# Redesigning a minibinder for a PoNi N-terminal domain-containing protein

The target is a PoNi N-terminal domain-containing protein from the Bacillus cereus group.

Target sequence, possibly a single domain: MLRNKIKNDIYFNEFIDYEEKRIEKFLILVEKVIEERGKDDKGVKNGYIALQGYHFNKLRAMYSAGCSIQTIRDFLPEVINIMEKVWDKESGYIRMLWMISIAVMLNVEDKEFNRLIAMVRKEGLNDYLVNYFIAFRNSEP

Starting binder: MVRVILDGKTVYVTVKYKDLEAKYEFSTKGLTPKESIKELILVRLEYLTEFEDELSEEDKEIVINMFVIAFKALDKALKAGITEVTITVTPEDL

Backbone model:
Amino acid sequence: MLRNKIKNDIYFNEFIDYEEKRIEKFLILVEKVIEERGKDDKGVKNGYIALQGYHFNKLRAMYSAGCSIQTIRDFLPEVINIMEKVWDKESGYIRMLWMISIAVMLNVEDKEFNRLIAMVRKEGLNDYLVNYFIAFRNSEP
Amino acid sequence: MVRVILDGKTVYVTVKYKDLEAKYEFSTKGLTPKESIKELILVRLEYLTEFEDELSEEDKEIVINMFVIAFKALDKALKAGITEVTITVTPEDL
């Protein structure tokens, strides 16, 4: 899917609306489960894993559709916050790869980049790639 | 295998690992070498996302490492002003 091919697509807008509604619903649901059963309940972890998926579906769609760089940058902190809540082994690798790659491609600020690097290193993601991206981010155009 | 073919202002990418093959292309027209490498980074993301369920973590790491070699090679070629080159990276190159 090429980056500039699906912006303004009616199906893209419907997809974004769908993901946003799921995010809103599950934020409320997770908060309710925490209040009723405590933060260590299995439903809280499962809810955050689902929230990560919905955030990533939205993030990838925004990037592929060619949303403005600033719009994507403004959304990244929210995605980072959800990723910091829980690590899911099955999906975490590709999600982390997307986050660090977008951060490099969009030249995000040091604060967000360093949060992502810290998460990547904590979870043991490929050091070869991480070191390449640190160097690439600082390289000449 | 990651194969990157620079042909004038177009880059053709073939990625094949085990039986999982996909092909991509993008333009370098109006792009710096760094911007062109960002397009290749996107190709890697698309491939790994398309085959997320078929590739183990170990398989993904091999593909990622092949792409890092390809990033470096394409960047060097573009900065040298080369307009035609074929870059082929296999797991044996790691």

All structures and binding effects here are computed and would need experimental confirmation.

## Lys34Phe and Leu45Tyr

In the binder's first helix, Lys34 hydrogen-bonds to the backbone of target Phe136, Arg137 and Ser139, while Leu45 rests against target Leu97, Trp98 and Ser101. With both replaced by aromatics, the candidate is far less likely to bind, by the model. No reliable complex emerges. Phenylalanine cannot supply lysine's hydrogen bonds, though either replacement could be responsible.

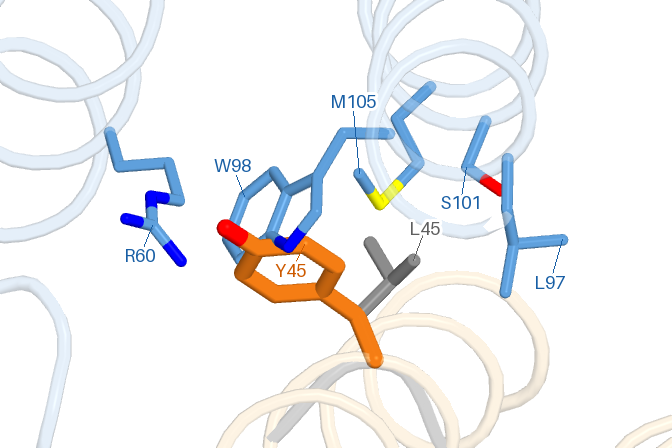
Leu45Tyr is overlaid on the parent pose near target Leu97, Trp98 and Ser101, with the old side chain gray, the new orange and the target blue. Only one of the repeated predictions is pictured each time, with dashes for its possible hydrogen bonds; only those that persist from model to model count as bonds in the text.

## Glu61His and Val68Phe

In the binder's second helix, Glu61 touches target Asn126, and Val68 meets target Tyr128, Leu129 and Tyr132. This candidate comes out far behind in the prediction. Phe68 keeps the same neighbors, but the binder shifts and His61 meets target Tyr93 and Ile94. The bulkier ring may force the movement.

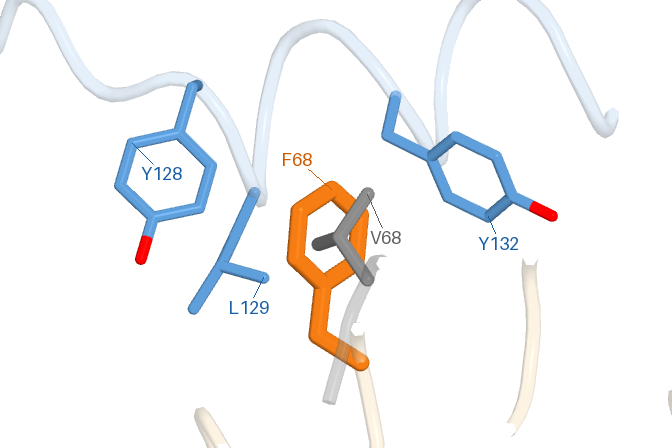
Val68Phe is shown with target Tyr128, Leu129 and Tyr132.

## Glu46Leu and Phe71Pro

Binder Glu46 has no steady partner, whereas Phe71 lies against target Tyr132. The replacements are predicted to destabilize the complex greatly. The binder's placement becomes uncertain, plausibly because proline disrupts the second helix.

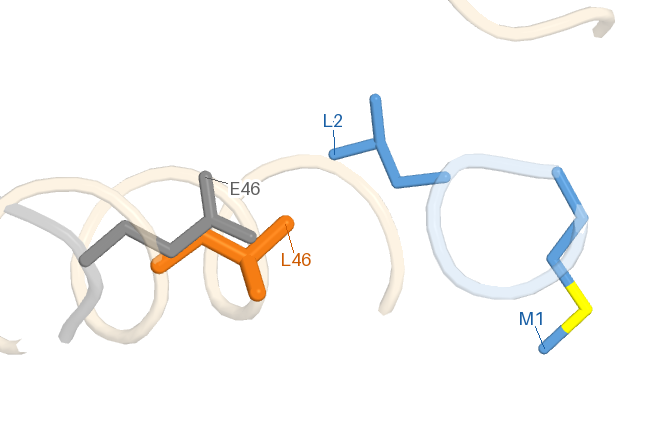
Glu46Leu appears near target Met1 and Leu2.

## Lys38Tyr and Ile64Thr

Binder Lys38 touches target Met105 and Phe136, hydrogen-bonding to the former's backbone, and Ile64 contacts target Tyr93, Leu97 and Leu129. The candidate is expected to be a stronger binder and becomes the parent sequence.

Tyr38 keeps both neighbors without the hydrogen bond, while Thr64 retains only Leu129. Binder Pro33 now reaches target Pro141, and binder Lys79 bonds to the backbone of target Glu140. A ring may suit the nonpolar Met105 patch, but neither replacement is tested alone.

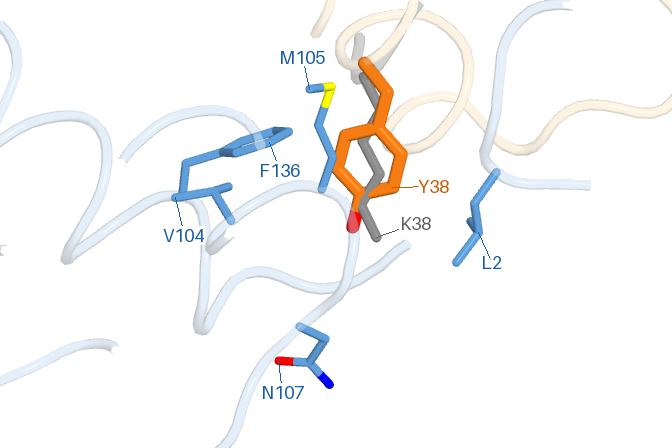
Lys38Tyr is shown with target Met105 and Phe136.

## Leu48Asp and Glu61Asp

Binder Leu48 grazes target Ile94 and Leu97, and Glu61 now only brushes target Tyr93 and Asn126. The prediction puts this pair behind the parent sequence. Asp61 hydrogen-bonds to both its neighbors and Asp48 meets Ile94, but binder Leu45 loses Leu97. A charge beside nonpolar residues may cost more than the new bonds return.

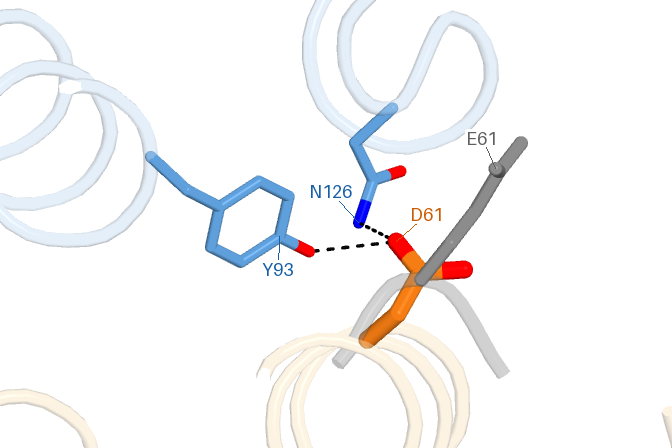
Glu61Asp appears with target Tyr93 and Asn126.

## Glu35Ile and Lys79Trp

Binder Glu35 makes no lasting contact, while Lys79 bonds to the backbone of target Glu140. A much weaker binder is expected from this pair. Neither new residue engages the target steadily, and binder Thr32 and Pro33 lose target Pro141, suggesting that the lysine helps secure this end of the interface.

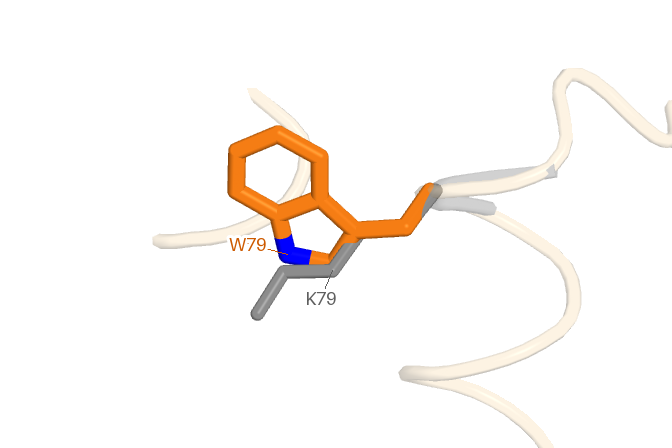
Lys79Trp is shown with the old binder overlaid on the new pose and no target residue close enough to draw.

## Lys34Ile and Glu39Ser

Binder Lys34 bonds to the target backbone around Arg137, and Glu39 skims target Arg3. By the model, replacing them makes binding far less likely. No dependable arrangement is found. As with Phe34, losing the lysine's amino group is a plausible cause.

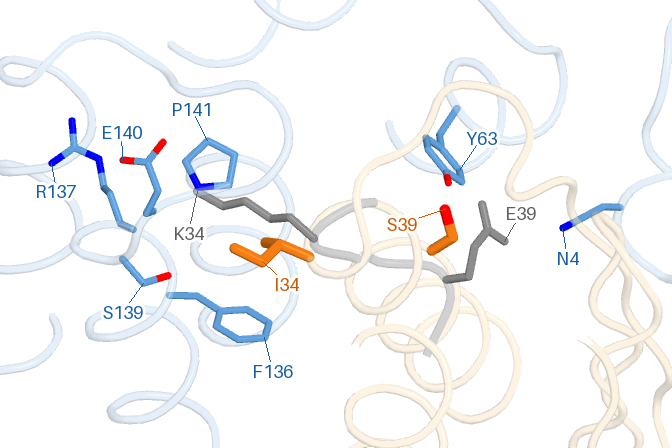
Lys34Ile and Glu39Ser appear with target Tyr63, Phe136, Arg137 and Ser139.

## Glu57Ile and Lys60Met

Glu57 and Lys60, in the binder's second helix, both lean on target Tyr93. Their replacement is predicted to stabilize the complex and is carried forward. Both new residues keep Tyr93, and Ile57 adds target Lys89, although binder Glu52 loses target Ile94. Nonpolar side chains probably cover the tyrosine ring more favorably.

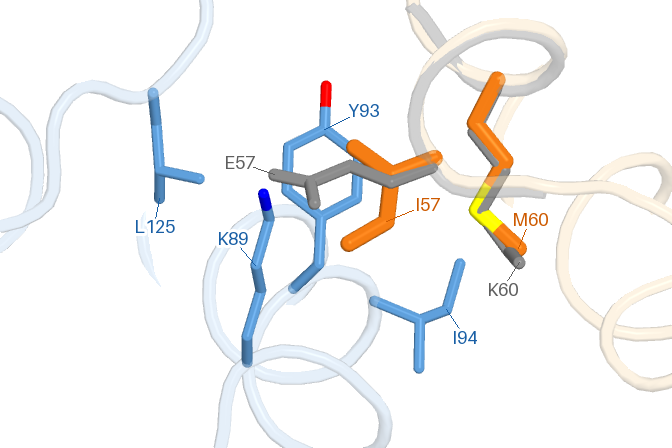
Glu57Ile and Lys60Met are shown with target Lys89, Tyr93 and Ile94.

## Tyr24Ile and Val43Ala

Tyr24, on the binder's third strand, touches target Met1, while binder Val43 scarcely reaches target Leu2. The candidate comes out about level in the prediction, and the parent sequence stays. Neither smaller residue holds a contact, so these interactions seem dispensable.

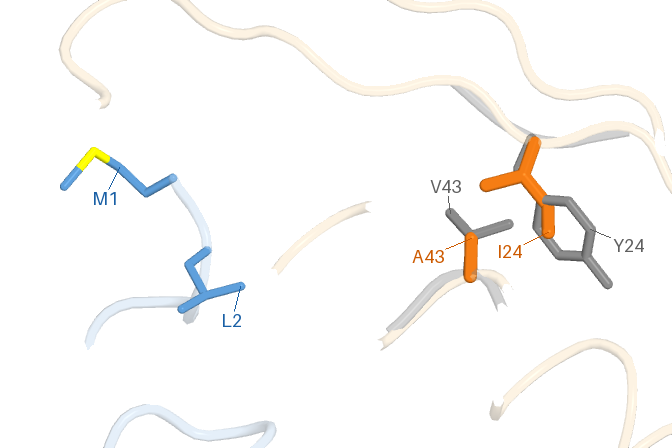
Tyr24Ile and Val43Ala appear beside target Met1 and Leu2.

## Leu48Asn and Met60Ile

Binder Leu48 now rests on target Ile94, and Met60 on target Tyr93. This candidate is expected to bind more weakly. Ile60 touches both, but Asn48 only grazes target Leu97. Binder Arg44 and Leu45 lose target Leu129 and Leu97, respectively. A polar residue at position 48 may again loosen nearby packing.

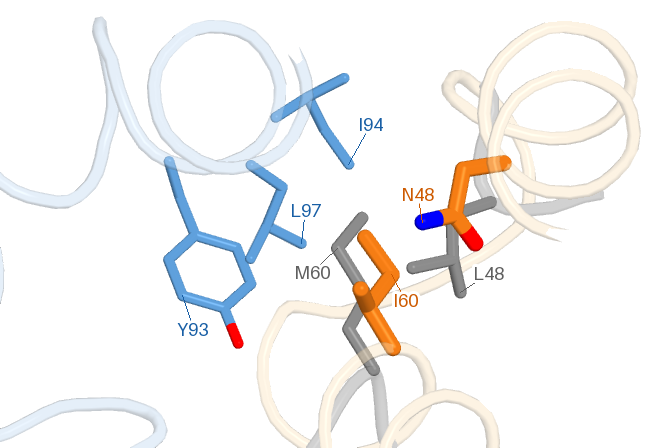
Met60Ile and Leu48Asn are shown with target Tyr93, Ile94 and Leu97.

## Tyr38Phe and Val68Lys

Binder Tyr38 covers target Met105 and Phe136, and Val68 sits among target Tyr128, Leu129 and Tyr132. The pair falls far behind in the prediction, with no trustworthy placement. Crowding a long, charged lysine into valine's space seems a likelier cause than removing a hydroxyl, though the effects are not separated.

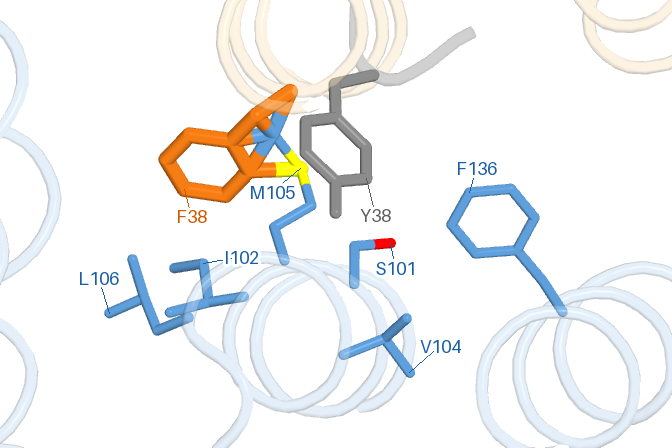
Tyr38Phe appears with target Val104, Met105 and Phe136.

## Leu42Ala and Arg44Asp

Binder Leu42 contacts target Leu2, Arg3, Tyr63, Trp98 and Met105. Binder Arg44 hydrogen-bonds to target Ser101 and touches Leu129. The model finds binding about equally likely, so the parent sequence stands. Ala42 keeps only Leu2, and Asp44 has no steady partner. The contacts do not explain why so much loss is tolerated.

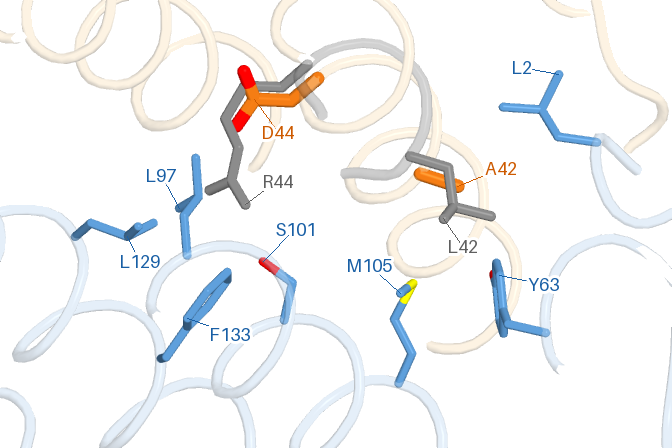
Leu42Ala and Arg44Asp are shown with target Leu2, Tyr63, Ser101 and Leu129.

## Leu42Glu and Arg44Trp

The same binder residues change, Leu42 beside target Tyr63 and Arg44 beside target Ser101. This candidate comes out ahead in the prediction and becomes the parent sequence.

Glu42 hydrogen-bonds to target Tyr63 and the Leu2 backbone, while Trp44 lies against target Leu97, Leu129 and Phe133. The gain may come from satisfying polar groups, covering a hydrophobic patch, or both.

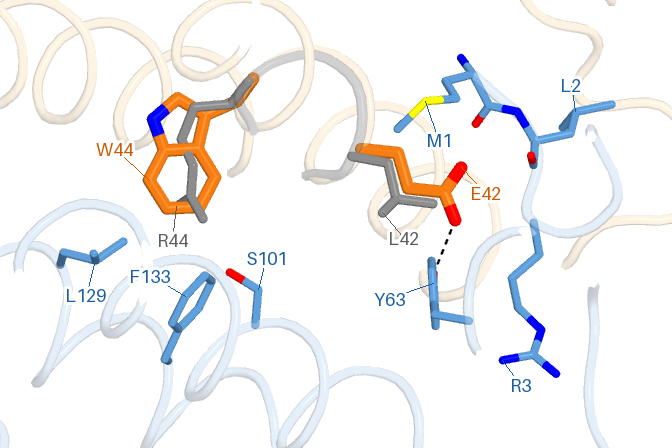
Leu42Glu and Arg44Trp appear with target Leu2, Tyr63, Leu129 and Phe133.

## Leu45Tyr and Lys72Arg

Binder Leu45 fits against target Leu97, Trp98 and Ser101, and Lys72 against target Tyr132. These replacements are predicted to destabilize the complex. Arg72 adds a hydrogen bond to target Tyr128, but Tyr45 trades Leu97 and Ser101 for Ile94, and binder Thr49 loses its bond to Trp98. Tyrosine may be too large here.

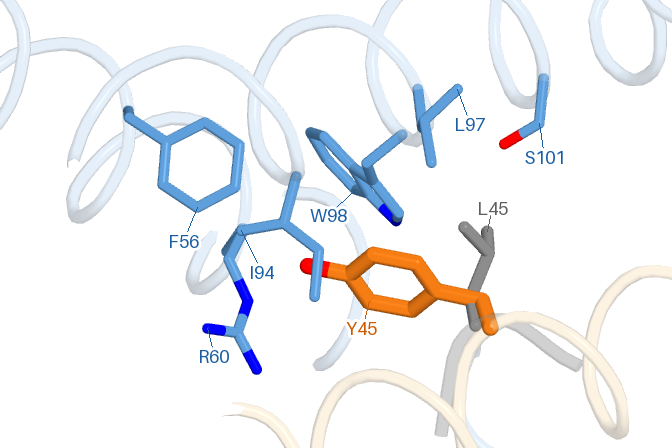
Leu45Tyr is shown with target Ile94, Leu97, Trp98 and Ser101.

## Ile37His and Phe71Leu

Binder Ile37 touches target Phe136, and Phe71 touches target Tyr132. The candidate is less likely to bind, by the model. Both contacts persist and His37 hydrogen-bonds to Tyr132, yet binder Thr32, Lys34 and Ile41 lose target Pro141, Arg137 and Phe133, respectively. Those losses may outweigh the added bond.

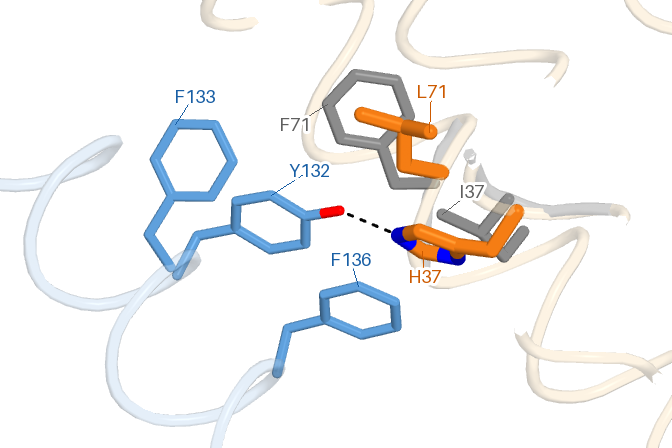
Ile37His and Phe71Leu appear with target Tyr132, Phe133 and Phe136.

## Leu45Val and Phe71Leu

Binder Leu45 spans target Leu97, Trp98 and Ser101, while Phe71 adjoins target Tyr132. Shrinking both is expected to give a weaker binder. Leu71 keeps Tyr132, but Val45 reaches only target Leu2 and Trp98. Valine may be too short, although Phe71Leu, shared with the previous candidate, could also contribute.

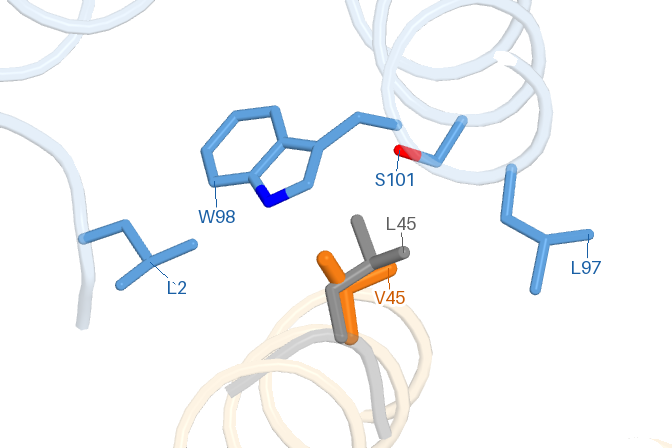
Leu45Val is shown with target Leu2, Leu97, Trp98 and Ser101.

## Lys38Tyr, Leu42Glu, Arg44Trp, Glu57Ile, Lys60Met and Ile64Thr

The best design carries these replacements and is predicted to be a far stronger binder than the start, with a confidently modelled interface.

Final binder: MVRVILDGKTVYVTVKYKDLEAKYEFSTKGLTPKESIYELIEVWLEYLTEFEDELSIEDMEIVTNMFVIAFKALDKALKAGITEVTITVTPEDL

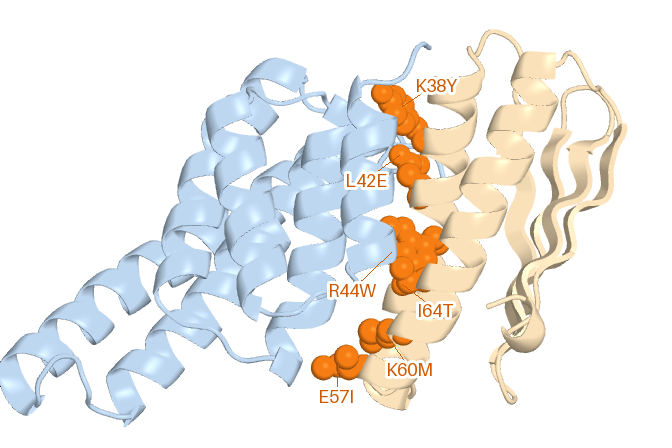
The final complex shows the target in pale blue, the binder in pale orange and the replaced side chains as orange spheres.

Along the binder's first helix, the predictions favor hydrophobic packing: Ile37, Tyr38 and Ile41 over target Met105, Phe133 and Phe136, and Trp44 and Leu45 around target Leu97. Polar side chains anchor this surface, with Lys34 bonding to target backbone, Glu42 to target Tyr63 and Thr49 to target Trp98.

Along the second helix, they favor nonpolar Ile57 and Met60 on target Tyr93, compact Thr64 and Val68 on target Leu129, aromatic Phe71 on target Tyr132, and Lys79 bonding to the backbone of target Glu140.

With the caution that every replacement comes paired with another, the predictions argue against nonpolar residues at binder positions 34 and 79, resizing Leu45, polar residues at 48, bulk or charge at 68, proline within the second helix, and hydrogen bonds gained at the expense of neighboring packing.